The target is a bacterial hypoxanthine phosphoribosyltransferase, an enzyme of purine salvage.

Target sequence: MAKKLSVRLEKKYFKKILFTELEVRKRTGEMTLEIAQDCREKEVVIVGILKGSFMFFSDLVKLLYIHDIHPYIDFMILSSYGSSTKSSGKVKLDRDITTPLEGKWVLLVDDILDTGRTLSFAKLHLSRFHPEEVKTCVFLDKPSRRVAVIKPDYRCFEVEDLFVVGYGLDWNNRFRNLPYVAVIDESSLPPG

Its site centres on a helix bearing hydrophobic F121 and L124 between positively charged R117 and R128. On one side lie K90 and V91, and on the other a stretch from R145 to V149. The starting binder, a 64-residue miniprotein, met this surface with two helices.

Starting sequence: MKEFSPPIKMVLKQLSYAFKQIAEHEEREAAGEYISDSEKKRYEDLKEFVEELLEMLAELLKEQ

Computed backbone of the complex, before any changes:
């Protein structure tokens, strides 16, 4: 049973607040300025990987308006094929984009880059449509977990190997709507 | 043989790196070196990624 967000929620489930709402807003604003400078005069398509990226994506798009960047917007939905419990499962495309990418400057947006398997799959997939470029943008970068050869072109924060939730990031599809990023206290979580 | 398309080149670069890392991990195990739990997890993740990459490569080669 989800409860209303409060100080009690923080004490019950979280070891600490890793990034406050203010810190998230500030860093996202700084990064969006950098993106806007790089894509000025381009035909821009922004592609979000759902569900985790949705809050980050929404704020990014609104901030680009401030810089007079007016992109096409699209989404991909990716999942784990086979639902293997021992491995993270293979990446599978559940819903593809519909926006033509040929000749476009594409920003591929995800919530977290850890192993890099998902982002590498998506970047490869979008490259098949002959864009001018495919740039990657992640809210969190967790390089200690990396197995793919990939670095984000834009990132808000680099994080240690910590279990984090909030700002679209979840545990068991919960806590996505937090406006901040928290480190989960795994000992406080219900089973399953 | 035609020059590989950019997506195929991307997959080939990923495979080259992943196979090198797998071989190095297995050489360390064979040599009796200590391998941490985190390194073992990374090794398993690499092997799964190779399976994904090989499937993607097969699909791309059919299209070329």
């Amino acid at each position: 049973m989800a409860k209303k967000l409060s100080v009690r929620l923080e004490k019950k489930y979280f070891k600490k607040i890793l990034f406050t709402e203010l810190e998230v807003r500030k860093r996202t604003g700084e990064m969006t300025l950098e993106i806007a400078q790089d894509c000025r005069e381009k035909e821009v398509v922004i592609v979000g990987i759902l569900k985790g990226s949705f809050m980050f994506f929404s704020d990014l798009v609104k901030l680009l308006y401030i810089h007079d960047i007016h992109p096409y917007i699209d989404f991909m939905i990716l999942s784990s094929y086979g639902s293997s419990t021992k491995s993270s499962g293979k990446v599978k495309l559940d819903r593809d984009i519909t926006t033509p990418l040929e000749g476009k400057w594409v920003l591929l947006v995800d919530d977290i880059l850890d192993t890099g398997r998902t982002l590498s799959f998506a970047k490869l997939h979008l490259s098949r449509f002959h864009p001018e470029e495919v740039k990657t943008c992640v809210f969190l970068d967790k390089p200690s977990r990396r197995v793919a050869v990939i670095k984000p072109d834009y990132r808000c924060f680099e994080v240690e190997d910590l279990f984090v939730v909030g700002y679209g990031l979840d545990w068991n599809n919960r806590f996505r709507n937090l406006p901040y990023v928290a480190v989960i206290d795994e000992s406080s979580l219900p089973p399953g | 043989m035609k020059e590989f398309s950019p997506p195929i080149k991307m997959v080939l670069k990923q495979l080259s790196y992943a196979f090198k890392q797998i071989a190095e991990h297995e050489e360390r195990e064979a040599a009796g070196e200590y391998i941490s739990d985190s390194e073992k997890k990374r090794y398993e993740d690499l092997k799964e990624f190779v399976e994904e990459l090989l499937e993607m490569l097969a699909e791309l080669l059919k299209e070329q």

All structures and binding outcomes here were computed, and none has been measured. Each candidate was made from the current lead, initially the starting design, and compared with it. Mutations always refer to the binder.

## Candidate 1

V11M/F49V/E63D was expected to be a much weaker binder. In the lead, V11 touched target L124, F49 lay against R117 and A148, and E63 formed a salt bridge with R128. The mutant could not be placed reliably on the target, and this candidate alone could not show which mutation was responsible.

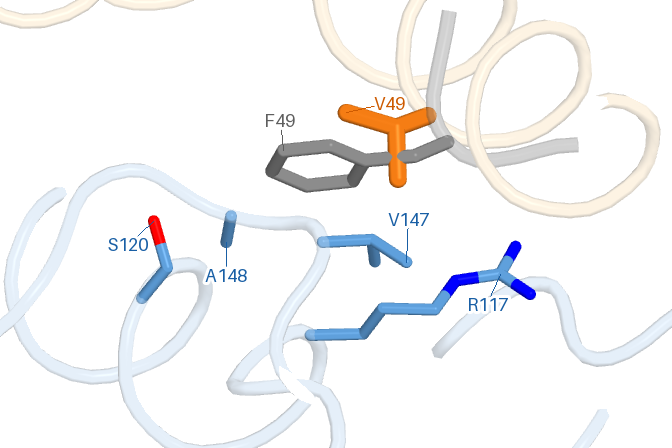
F49V beside target R117, S120, V147 and A148, with the old side chain gray, the new one orange and target residues blue. These views use one predicted model apiece and draw its polar contacts as dashes; a bond that most other predictions lack is treated as absent in the text.

## Candidate 2

E52Q left predicted binding about the same. E52 had touched target K90, hydrogen-bonded to the V91 backbone and paired with R117, whereas neutral glutamine only rested against V91. The charge seemed dispensable, perhaps because exposed salt bridges compete with water. The lead was unchanged.

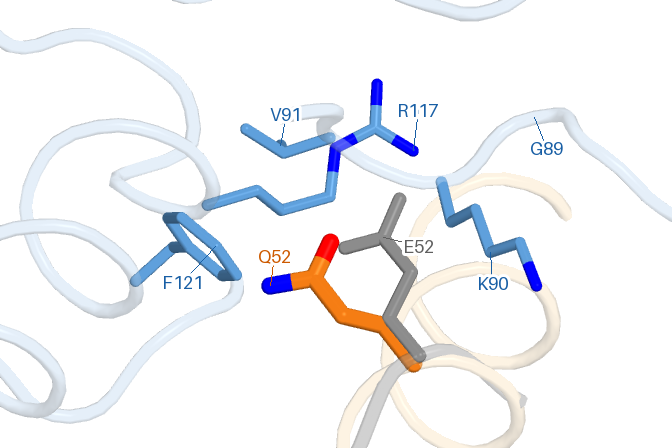
E52Q with target G89, K90, V91, R117 and F121.

## Candidate 3

R42F/E63T was expected to bind more weakly. Phenylalanine traded R42's hydrogen bond to the target R146 backbone for contact with V147, and threonine only grazed R128, E63's former partner. Binder D45 also lost its salt bridge to R145. The new hydrophobic contact apparently could not cover these polar losses.

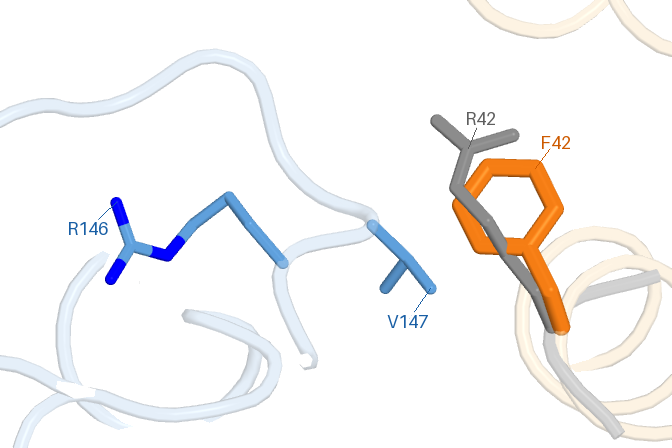
R42F near target R146 and V147.

## Candidate 4

R42Q/M56R/E63F gave an expected weaker binder. Q42 preserved the hydrogen bond to the target R146 backbone. R56 still lay against F121 and L124, but brought a positive charge to that hydrophobic patch, close to R128. F63 made no lasting contact, and binder L60 left L124. Repulsion and the missing salt bridge were both plausible causes.

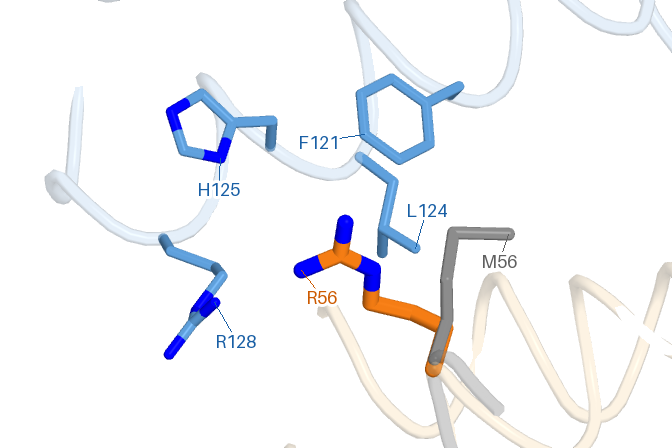
M56R among target F121, L124, H125 and R128.

## Candidate 5

With K41R/E55Q, expected binding was essentially unchanged. Arginine gained a salt bridge to target D161 but, like lysine, sat near the positive R145. Q55 kept touching K90 without E55's salt bridge, and binder E52 lost its hydrogen bond to V91. Gains and losses may have cancelled, and neither mutation was kept.

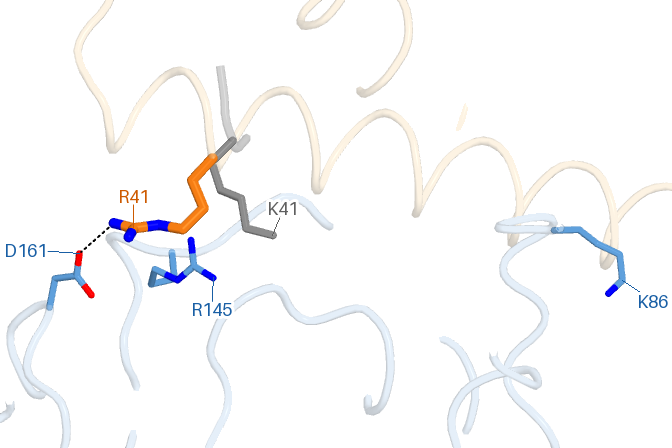
K41R with target K86, R145 and D161.

## Candidate 6

F49V alone was expected to be a much weaker binder. As in candidate 1, no reliable complex emerged, so this mutation was enough to produce that result. The phenylalanine ring had spanned target R117 and A148. Valine is also hydrophobic, but is probably too short to fill that space, and its branched side chain suits a helix less well.

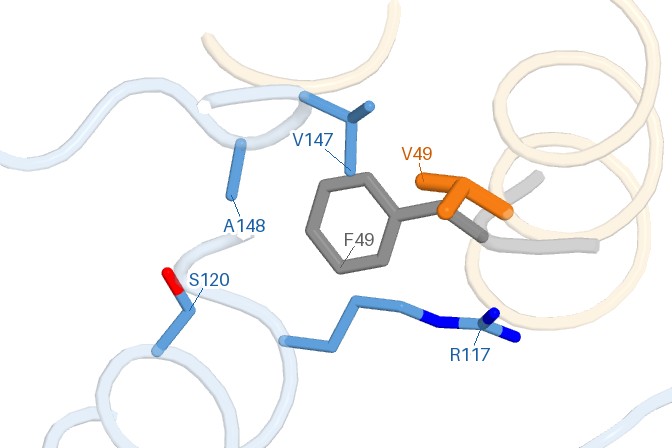
F49V facing target R117, S120, V147 and A148.

## Candidate 7

For R42A/E63Q, the expectation was weaker binding. Alanine gave up the hydrogen bond to target R146 and scarcely reached V147, while Q63 only brushed R128. Binder P7 also left R128. Candidates 3, 4 and 7 all lost the E63 salt bridge, suggesting that it mattered, but each also changed R42.

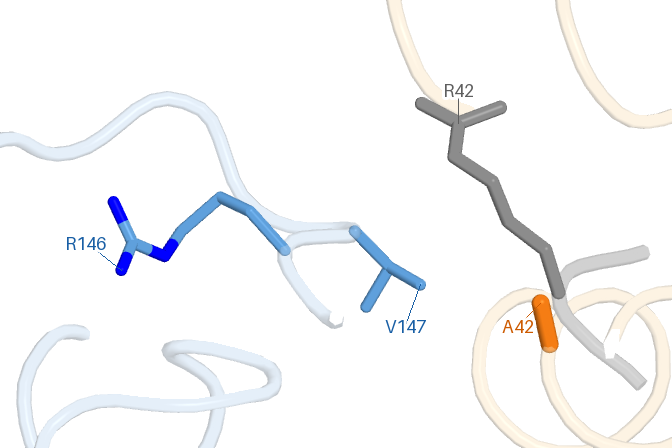
R42A near target R146 and V147.

## Candidate 8

V11I/E48D was expected to bind about as well as the lead. Isoleucine kept valine's contact with target L124. The shorter D48 exchanged a salt bridge with R117 for a hydrogen bond to S87. Elsewhere, contacts with K86, S120 and V147 appeared and the D45–R145 salt bridge vanished, in what looked like an even trade. The lead stayed.

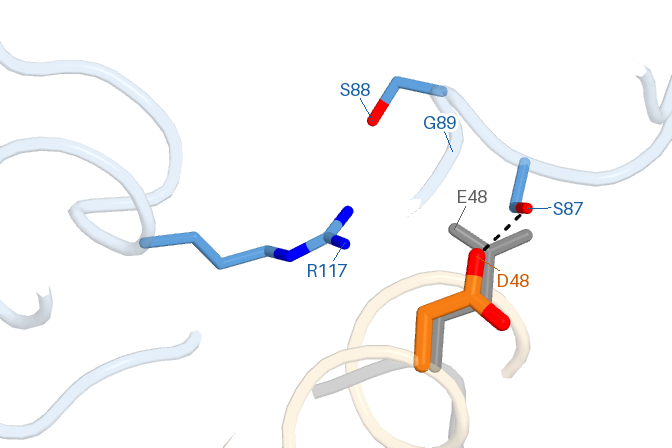
E48D with target S87, S88, G89 and R117.

## Candidate 9

K41E/E52L made little difference to predicted binding. E41 turned a like-charge encounter with target R145 into a salt bridge. L52 replaced glutamate's polar bonds with hydrophobic contact against V91 and F121. Both suited their surroundings chemically, and the contacts did not explain the lack of gain. Neither was carried forward.

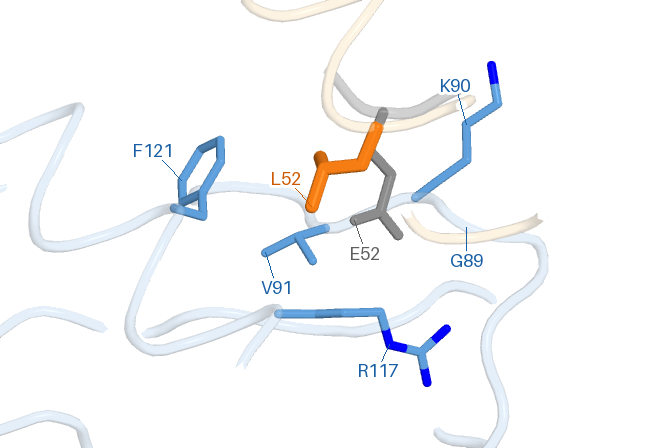
E52L among target G89, K90, V91, R117 and F121.

## Candidate 10

Q14N/E48D was expected to be a much stronger binder, and became the current lead. N14 touched target V149 and hydrogen-bonded to its backbone, as glutamine had. D48 again swapped R117 for S87. Around them the interface shifted: binder P7 moved from R128 to S127, M10 reached S120 and K13 reached V149. Binder K41 left the like-charged R145, and D45 switched its salt bridge from R145 to R117.

Each mutation removed one methylene group, which may have let the helices settle closer to the target. E48D had brought no predicted gain alongside V11I, pointing to Q14N or to the combination, but Q14N was never tried alone.

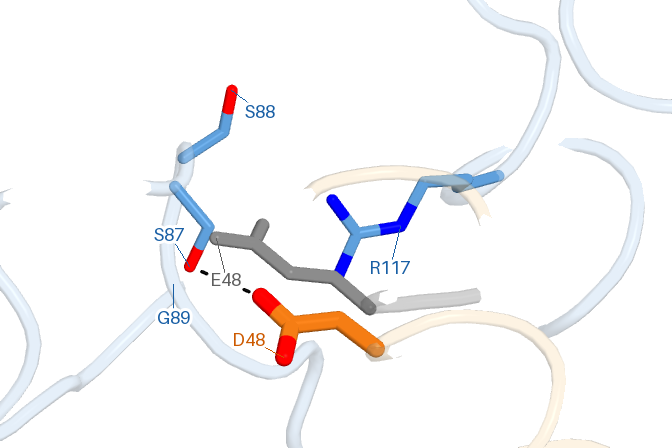
E48D beside target S87, S88, G89 and R117.

## Candidate 11

K13R/K41Q/E52Q was expected to be neither a stronger nor a weaker binder. R13 had less contact with target V149 than lysine, and Q41 lost K41's hydrogen bond to S88. Q52 gave up the R117 salt bridge but held the V91 backbone and reached F121. The lost contacts seemed minor or compensated, and the lead remained.

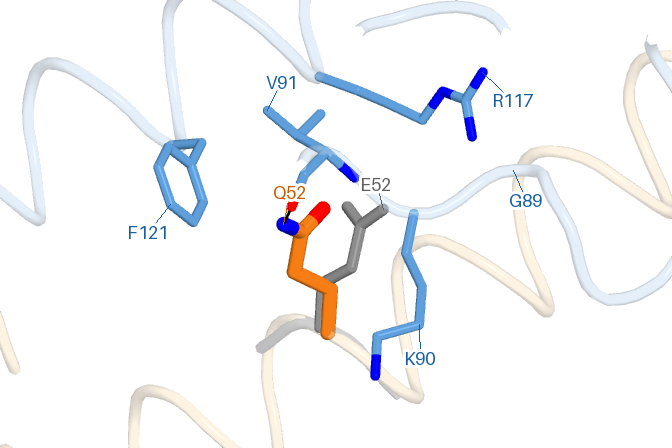
E52Q with target G89, K90, V91, R117 and F121.

## Candidate 12

K41Q/D45N/A58P produced an expected stronger binder, and all three mutations were carried forward. D45 had hydrogen-bonded to target S88 and formed a salt bridge with R117. N45 instead hydrogen-bonded to R117 and lay against V147, a hydrophobic neighbour that a neutral amide may tolerate better than a charge.

Q41 left S88 and only skimmed K86 and R145. Position 58 had no consistent target contact before or after, although proline tends to bend or break a helix and could have acted indirectly. No mutation could be credited individually.

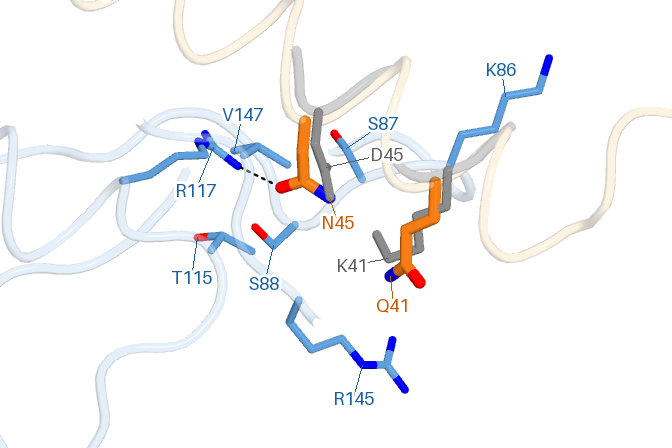
D45N and K41Q amid target K86, S87, S88, T115, R117, R145 and V147.

## Candidate 13

K13R on its own left expected binding where it was, and was not kept. In this lead, lysine made only glancing contact with target V149, as did arginine. Exchanging one long positive side chain for another at the rim probably gave the target little to distinguish.

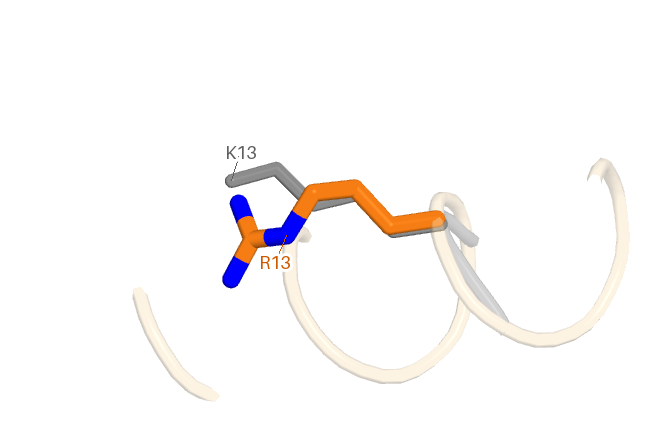
K13R, with no target residue close enough to be drawn.

## Candidate 14

F49W/E52Q/L54K was expected to be a comparable binder, so the lead stood. Tryptophan covered the same target residues as phenylalanine: R117, S120 and A148. Set against F49V, this suggested that position 49 needs a large side chain, possibly an aromatic one. Q52 again lost the R117 salt bridge and gained F121, while position 54 stayed out of the interface.

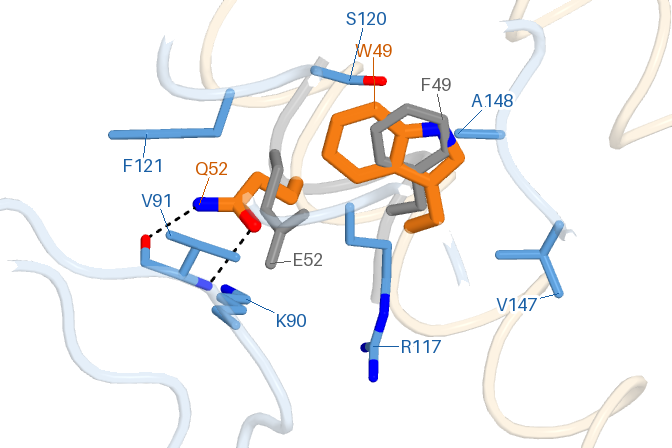
E52Q and F49W with target K90, V91, R117, S120, F121, V147 and A148.

## Candidate 15

Predicted binding held level with E51A/E52Q, and neither mutation was retained. Alanine removed E51's salt bridge with target K90. Q52 lost its charge pairing with R117 but hydrogen-bonded to that residue's backbone and touched V91 and F121. Neither salt bridge appeared essential.

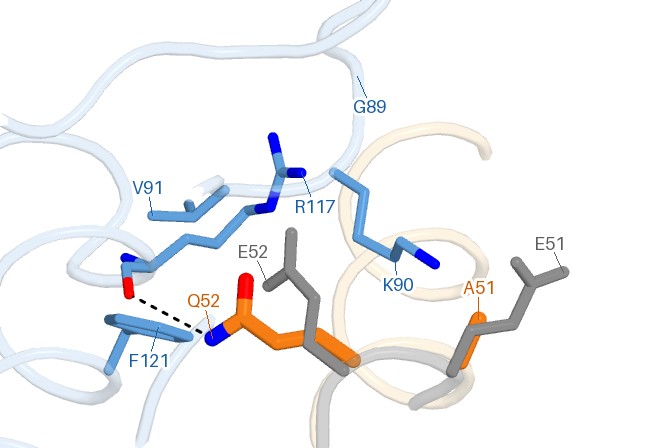
E52Q and E51A near target G89, K90, V91, R117 and F121.

## Candidate 16

E59I was expected to be a stronger binder, and became the current lead. Glutamate had formed a salt bridge with target R128, whereas isoleucine rested against that residue. Arginine has a hydrocarbon stalk as well as a charged tip, and covering the stalk may have been worth more than the lost pairing, especially as binder E63 still supplied a charged partner. This gain belonged to a single mutation.

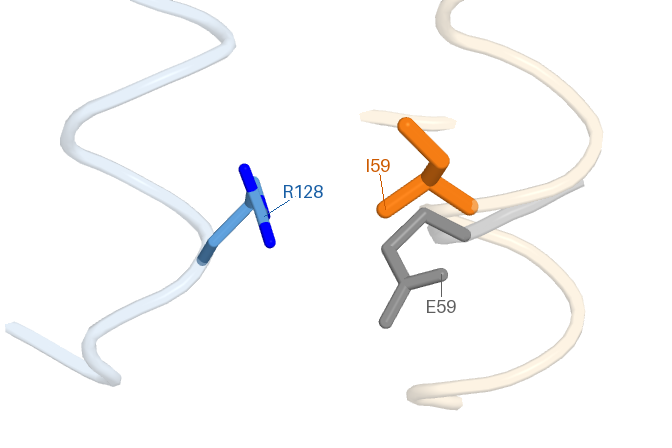
E59I beside target R128.

## Candidate 17

E44D was expected to bind much as the lead did, and was not adopted. Glutamate had touched target K86, and the shorter aspartate made no persistent contact. That peripheral interaction apparently contributed little.

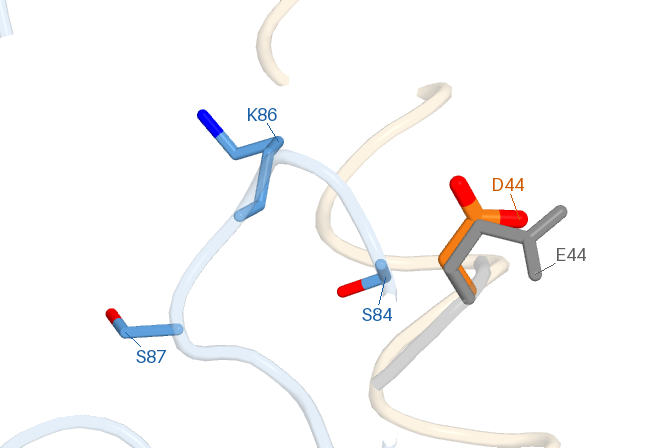
E44D with target S84, K86 and S87.

## The resulting design

The best design was candidate 16, carrying Q14N/K41Q/D45N/E48D/A58P/E59I. It was expected to be a much stronger binder than the start, and its interface was predicted with confidence.

Final sequence: MKEFSPPIKMVLKNLSYAFKQIAEHEEREAAGEYISDSEKQRYENLKDFVEELLEMLPILLKEQ

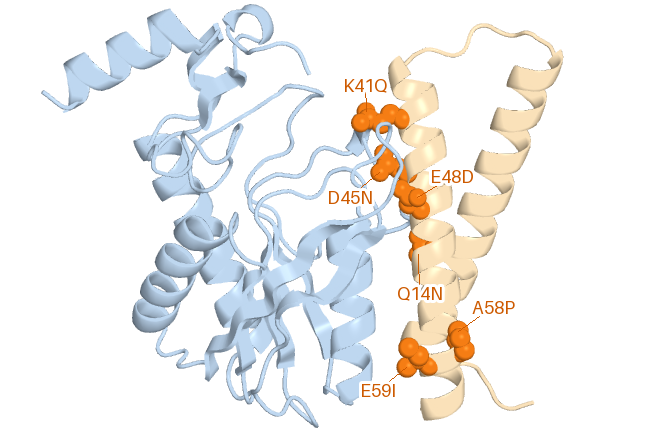
The final complex, with the target pale blue, the binder pale orange and side chains that differ from the start as orange spheres.

The predictions favor a large aromatic side chain at binder position 49, against target R117, S120 and A148. Phenylalanine and tryptophan both served, and valine is the clearest substitution to avoid. The best design also covered the F121/L124 patch with hydrophobic M10, V11 and M56, and a positive charge at 56 looks risky. Around target R128, the predictions favor hydrophobic isoleucine at 59 and, less certainly, keeping glutamate at 63.

Short polar side chains were favored in combination: N14 at the target V149 backbone, N45 at R117 and V147, and D48 at S87 and R117. Binder R42, which hydrogen-bonded to the R146 backbone, is prudent to keep, though its role was never isolated. Positions 13, 44, 51, 52 and 55 tolerated the changes tried. Although this site is rich in positive charge, the predictions favor close fit and hydrophobic coverage over simply adding salt bridges.